Fitting a minibinder to ribonuclease VapC

This site on ribonuclease VapC from Pseudomonadota mixes nonpolar side chains, mostly on helices, with charged ones, mostly on loops. The chemical problem for a 74-residue minibinder is to cover such a surface without paying too much for the water it displaces from polar groups. All structures and binding outcomes here are predictions, with no experimental affinity measurements behind them.

Target sequence: MYLVDTNVISEMRKIRHRKADPNVTAWVNSVNPNLFYTSIVVMMELQRGVMGKHRTDPEQGKRLQQWFDISVKGIFDKRVLYINDHIADVCAGLHVPNPKPENDAWIAATAIAHGLTLVTRNVSDFDGIAVDIINPFTYQPSTS

Starting binder sequence: MIKDKFKDFDKKQVEKAIKYLKKEYGEKEIDKLLESDDPEDARILAFKLAMYGPDLEDEEDIKLYKALIKILRQ

At the start, binder helix 4 lays F47 and M51 against a nonpolar patch that includes target M12, I15, V28, F36 and I75. Helix 5 reaches target Q66, I70 and D77, and helix 2 supplies a salt bridge to target R18.

The first design carries R43M, and predicted binding is essentially unchanged. Arginine and methionine at this helix 4 position both rest against target N34. The mutation removes a positive charge near target R79, but that repulsion apparently costs little, and R43 is kept.

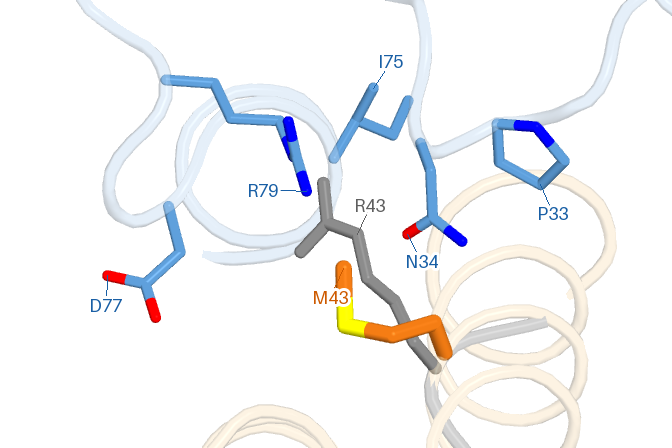
R43M, with the old side chain in gray, the new one in orange, and target residues including N34 and R79 in blue. Only one of the repeated predictions is pictured each time, with dashes for its possible hydrogen bonds; the text follows the consensus of the predictions, so the two can differ.

F47I/M51D/K66W/R73N scores below the starting design. No reliable pose emerges, so the new contacts are unknown. Binder F47 had covered target V28, P33, F36 and I75, and M51 had covered target M12, I15 and I75. Shrinking one and charging the other plausibly spoils this packing, although their effects cannot be separated from those of the two helix 5 mutations. None is retained.

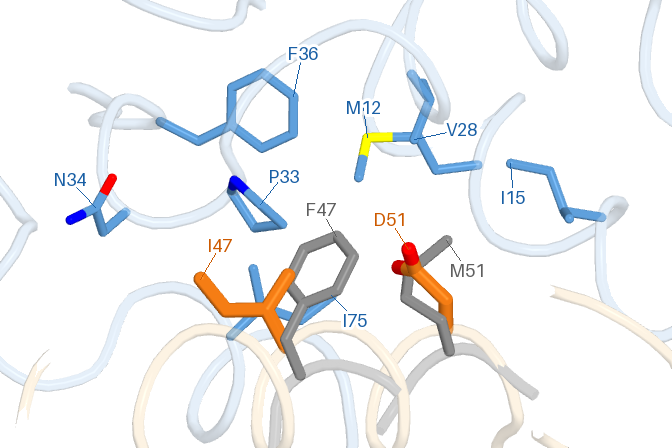
F47I and M51D with target M12, I15, V28, P33, F36 and I75.

Y25L, in helix 2, is predicted to be neutral. Either side chain only grazes target N29, leaving little to gain or lose, and the starting sequence remains the best design so far.

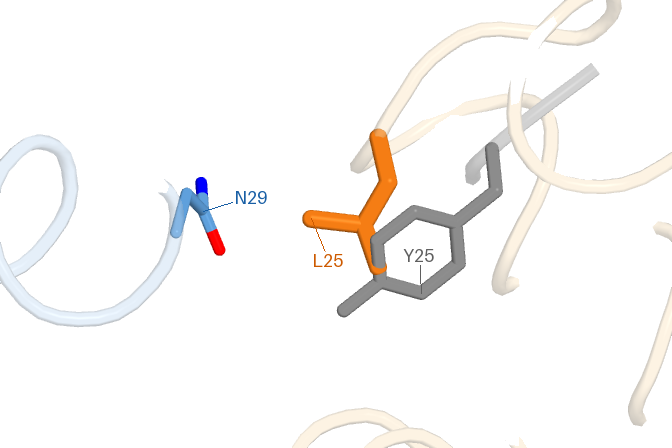
Y25L with target N29.

With R73L, predicted binding is improved. The helix 5 arginine had lain against target G74 and D77 and donated a hydrogen bond to the G74 backbone, whereas leucine keeps only the contact with D77. These contacts do not explain the gain. L73 is carried forward.

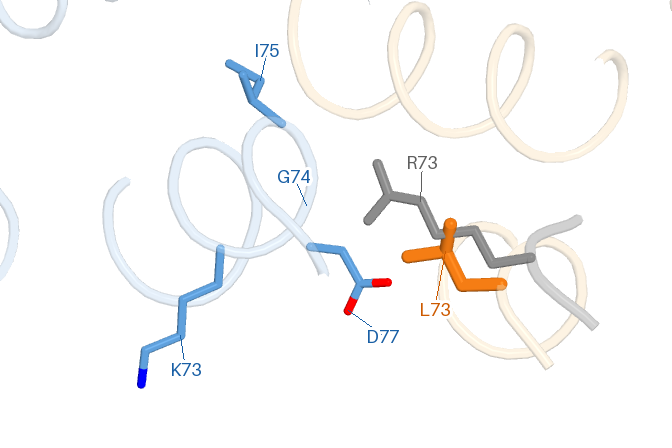
R73L with target K73, G74, I75 and D77.

L56E scores about level with the best design so far. In this binder loop, leucine touches target R63, Q66 and W67. Glutamate keeps the R63 contact and exchanges the others for salt bridges to target R13 and R16. The new ion pairs may only just repay the lost packing and the cost of desolvating a carboxylate. L56 stays.

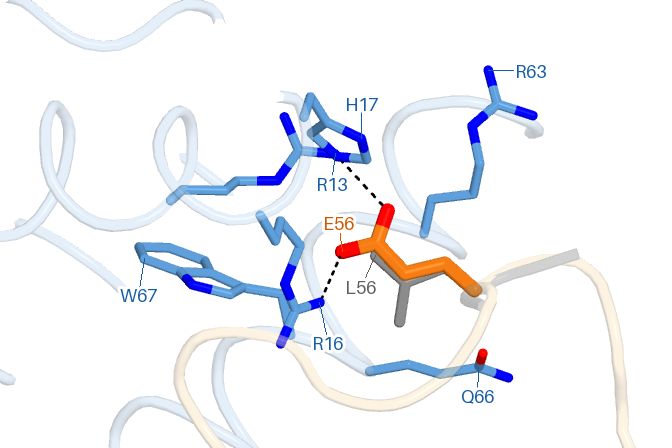
L56E with target R13, R16, R63, Q66 and W67.

M51G is predicted to be deleterious. Methionine reaches from helix 4 to target M12, I15 and I75, while glycine, lacking a side chain, scarcely meets M12 and I75. Lost nonpolar burial is the likely cause, perhaps compounded by glycine's low helix propensity, and M51 is retained.

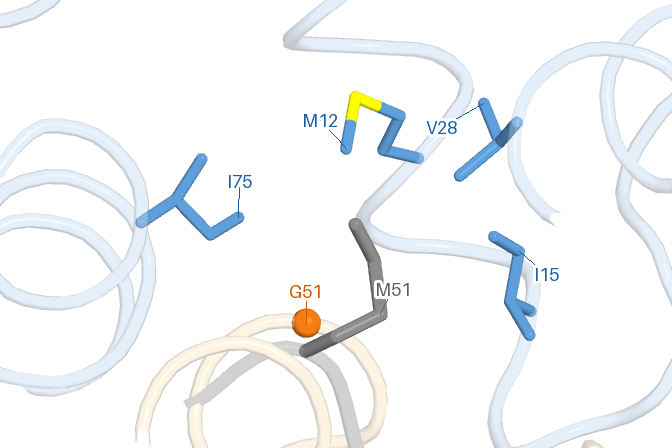
M51G with target M12, I15, V28 and I75.

One position along, Y52I comes out ahead in the prediction. In the best design so far, tyrosine only brushes target R16. Isoleucine settles against it, as does binder Y20, and binder M51 gains contact with target V28. Arginine has a hydrocarbon stem beneath its charged tip, which a compact aliphatic neighbor may suit. I52 joins L73.

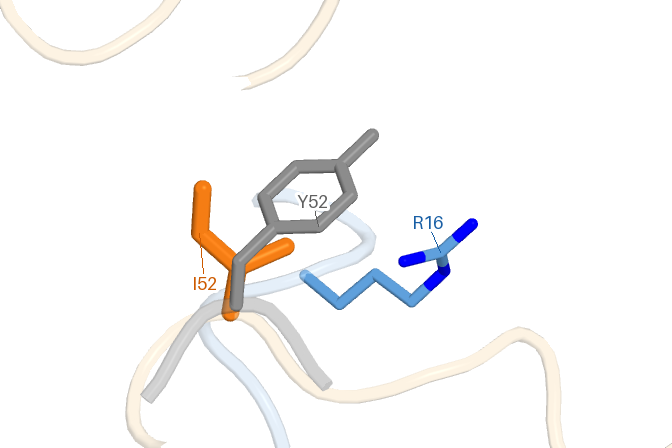
Y52I with target R16.

Y20A/M51K/I62K/L73N scores far below that design. Binder positions 20 and 52 both lose their hold on target R16. Lysine at 51 leaves target M12, I15 and I75, keeping V28 and hydrogen bonding to N29, as though its charge were avoiding the nonpolar patch. Binder K62 adds contact with target I70, and N73 a backbone hydrogen bond with target K78. The lost packing is a plausible cause, but no single mutation can be blamed, and the set is dropped.

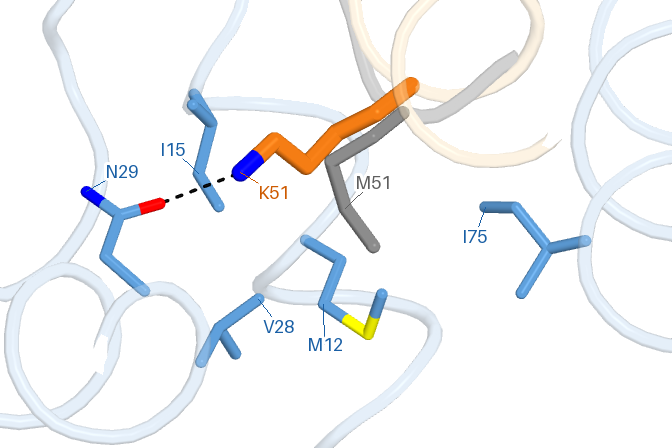
M51K with target M12, I15, V28, N29 and I75.

I62K alone reduces predicted binding. Isoleucine on helix 5 touches target Q66, and lysine reaches both Q66 and I70, while binder E57 gains a salt bridge to target R63. The added contacts leave the decline unexplained, and I62 stays.

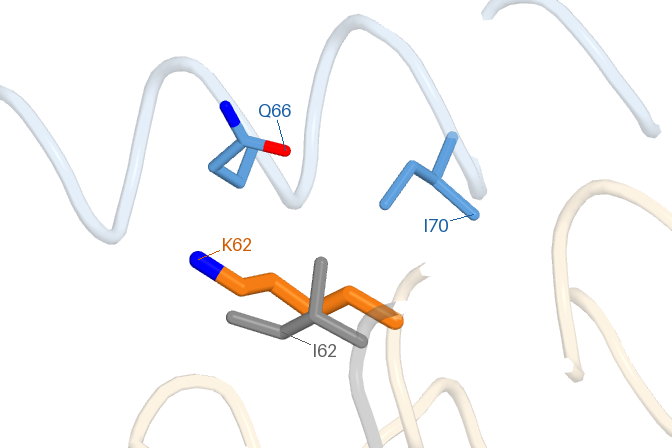
I62K with target Q66 and I70.

A50E is predicted to be strongly deleterious. Alanine on helix 4 nestles against target S71, G74 and I75, with a backbone hydrogen bond to S71. The glutamate variant cannot be placed with confidence, and it is discarded. So close an approach probably leaves no room for a longer side chain or the water its charge requires.

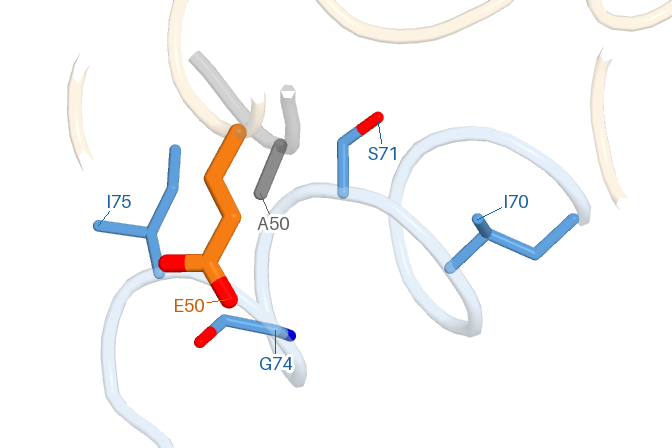
A50E with target I70, S71, G74 and I75.

The uncharged counterpart, A50Q, also falls far behind in the prediction. Glutamine hydrogen bonds to the backbone of target G74 and touches I75, but the S71 contacts disappear, and binder M51 loses target I75. Taken together, the two substitutions suggest that size is a problem even without charge. A50 is kept.

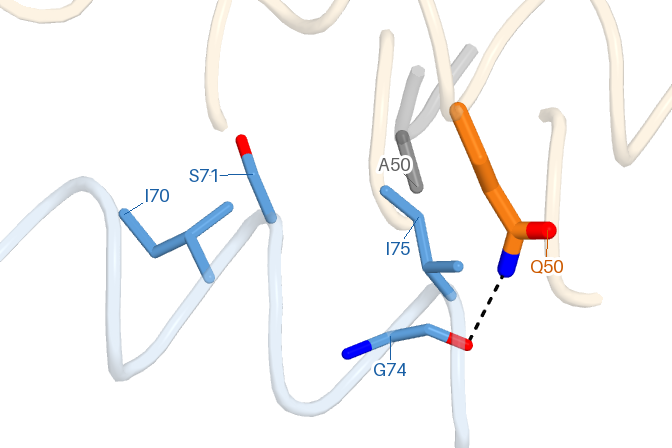
A50Q with target I70, S71, G74 and I75.

I62Y scores below the best design so far. Like lysine, tyrosine adds target I70 to the existing Q66 contact. Elsewhere, binder F47 gains target M12, among other changes, while binder Y20 loses target R16 and binder M51 loses target V28. The ring may disturb the wider fit, though the contacts give no clear verdict. Isoleucine again remains.

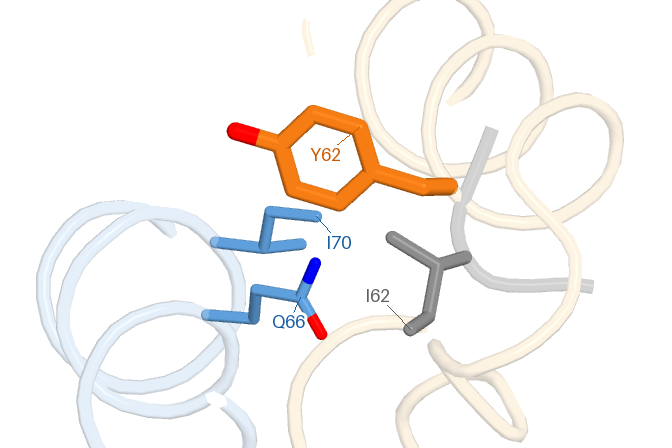
I62Y with target Q66 and I70.

E24Y is predicted to be beneficial. The helix 2 glutamate had formed a salt bridge with target R18, and tyrosine instead lies against both R18 and I15 of the target. Exposed ion pairs often contribute little in water, so extending coverage of the nonpolar patch may be the better bargain. Y24 is carried forward with I52 and L73.

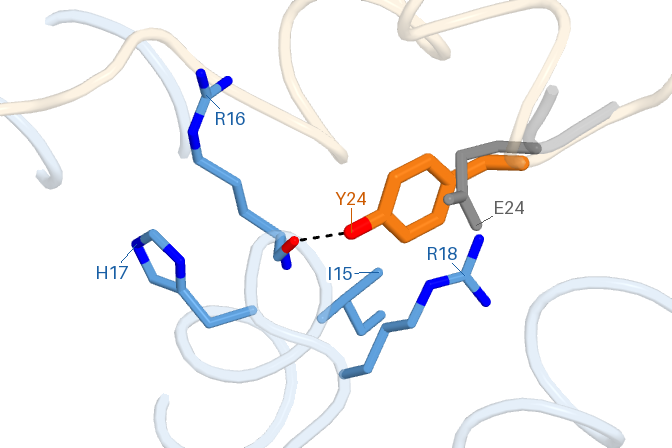
E24Y with target I15, R16, H17 and R18.

With P54Q, predicted binding is sharply reduced. Proline, near the end of helix 4, had rested on target I70, and the variant yields no dependable pose. In this sequence, proline's packing or its backbone constraint may help seat the binder. The mutation is set aside.

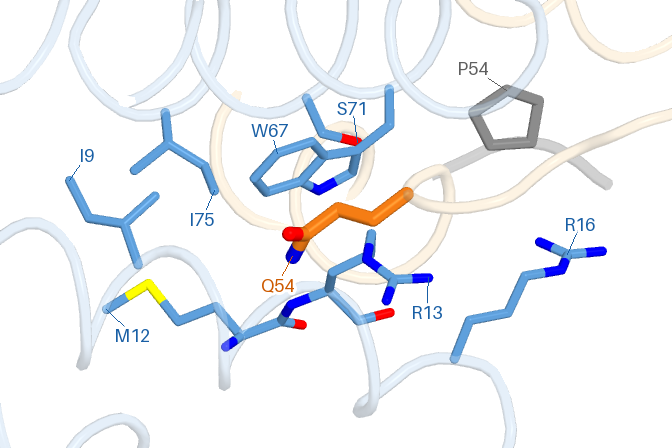
P54Q laid onto the earlier design's pose, with target residues including R13, R16, W67 and S71.

I62K, now made alongside Y24, again comes out behind in the prediction. Both side chains touch target Q66 and I70, so the local contacts offer no explanation. Farther off, binder M51 and I52 lose target V28 and R16 respectively, which may outweigh gains such as a hydrogen bond from binder Y24 to the backbone of target I15. The best design so far stands.

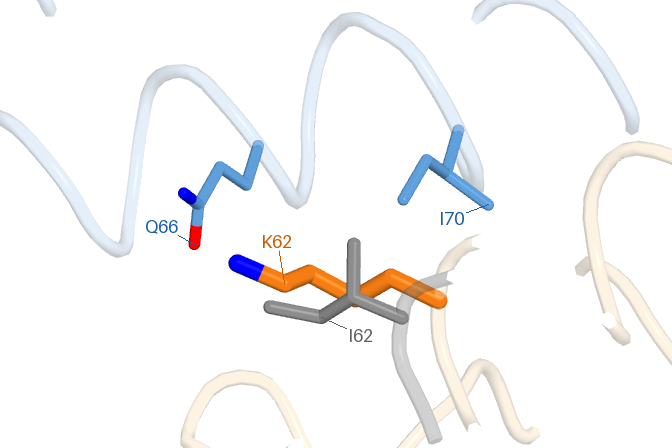
I62K with target Q66 and I70.

Y24E/P54Q/I62K/L73N scores above the best design so far, and the binder shifts its pose. Binder E24 gives up tyrosine's packing for a salt bridge to target R16. Binder Q54 lies against target R16 and W67, where proline had touched I70, and makes a backbone hydrogen bond with target Q66. Binder K62 retains the packing at its position and also hydrogen bonds to Q66. Binder N73 stays against target D77, adding a hydrogen bond to it and a backbone hydrogen bond with target K78. Elsewhere, binder M51 loses target M12.

All four mutations are kept, although P54Q and I62K are each predicted to be deleterious alone and Y24E reverses an earlier gain. The shifted pose probably gives these polar groups partners that they reach only together, so the credit belongs to the combination.

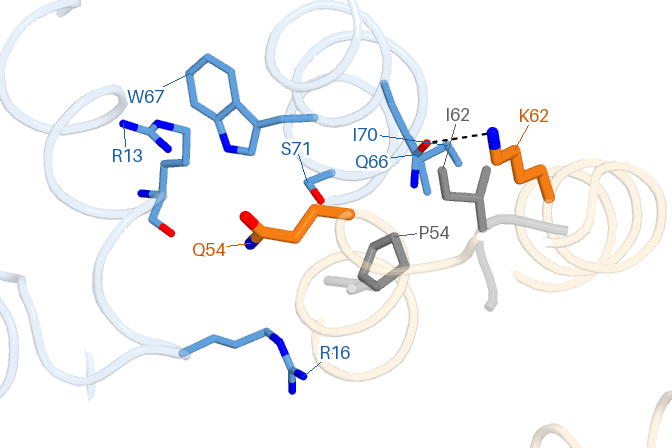
P54Q and I62K with target R13, R16, Q66, W67, I70 and S71.

This design, Y52I/P54Q/I62K/R73N relative to the start, is the best overall. It scores far above the starting binder in predicted binding, and its interface is modelled with confidence.

Final binder sequence: MIKDKFKDFDKKQVEKAIKYLKKEYGEKEIDKLLESDDPEDARILAFKLAMIGQDLEDEEDKKLYKALIKILNQ

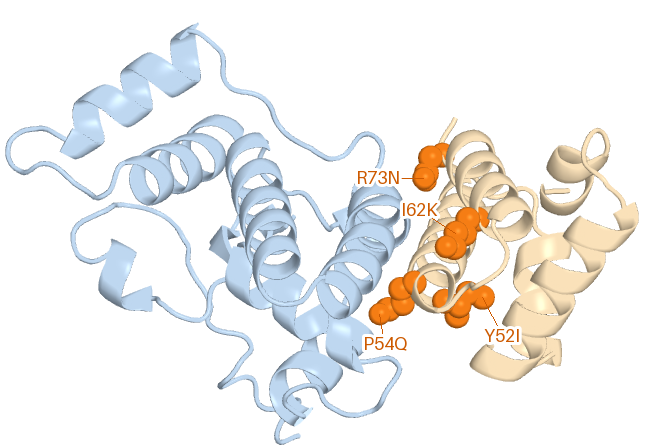
The final complex, with the target in pale blue, the binder in pale orange, and side chains that differ from the start as orange spheres.

The predictions favor a nonpolar center on binder helix 4: aromatic F47 over target M12, P33, F36 and I75, flexible M51 against target I15, and small A50 where the helix approaches target S71. They disfavor longer polar side chains at 50 and glycine at 51, and both combinations that put a charge at 51 fare poorly.

Around that center, the predictions favor enclosing target R16 with aliphatic I52 and with binder Y20, E24, Q54 and D55, which together supply packing, hydrogen bonding and negative charge. In the earlier pose, the binder does best with packing side chains at the rim, namely Y24, P54, I62 and L73. The highest-scoring pose instead uses polar E24, Q54, K62 and N73 to engage target R16, Q66 and D77. These are favored as a set, and introducing Q54 or K62 alone is best avoided.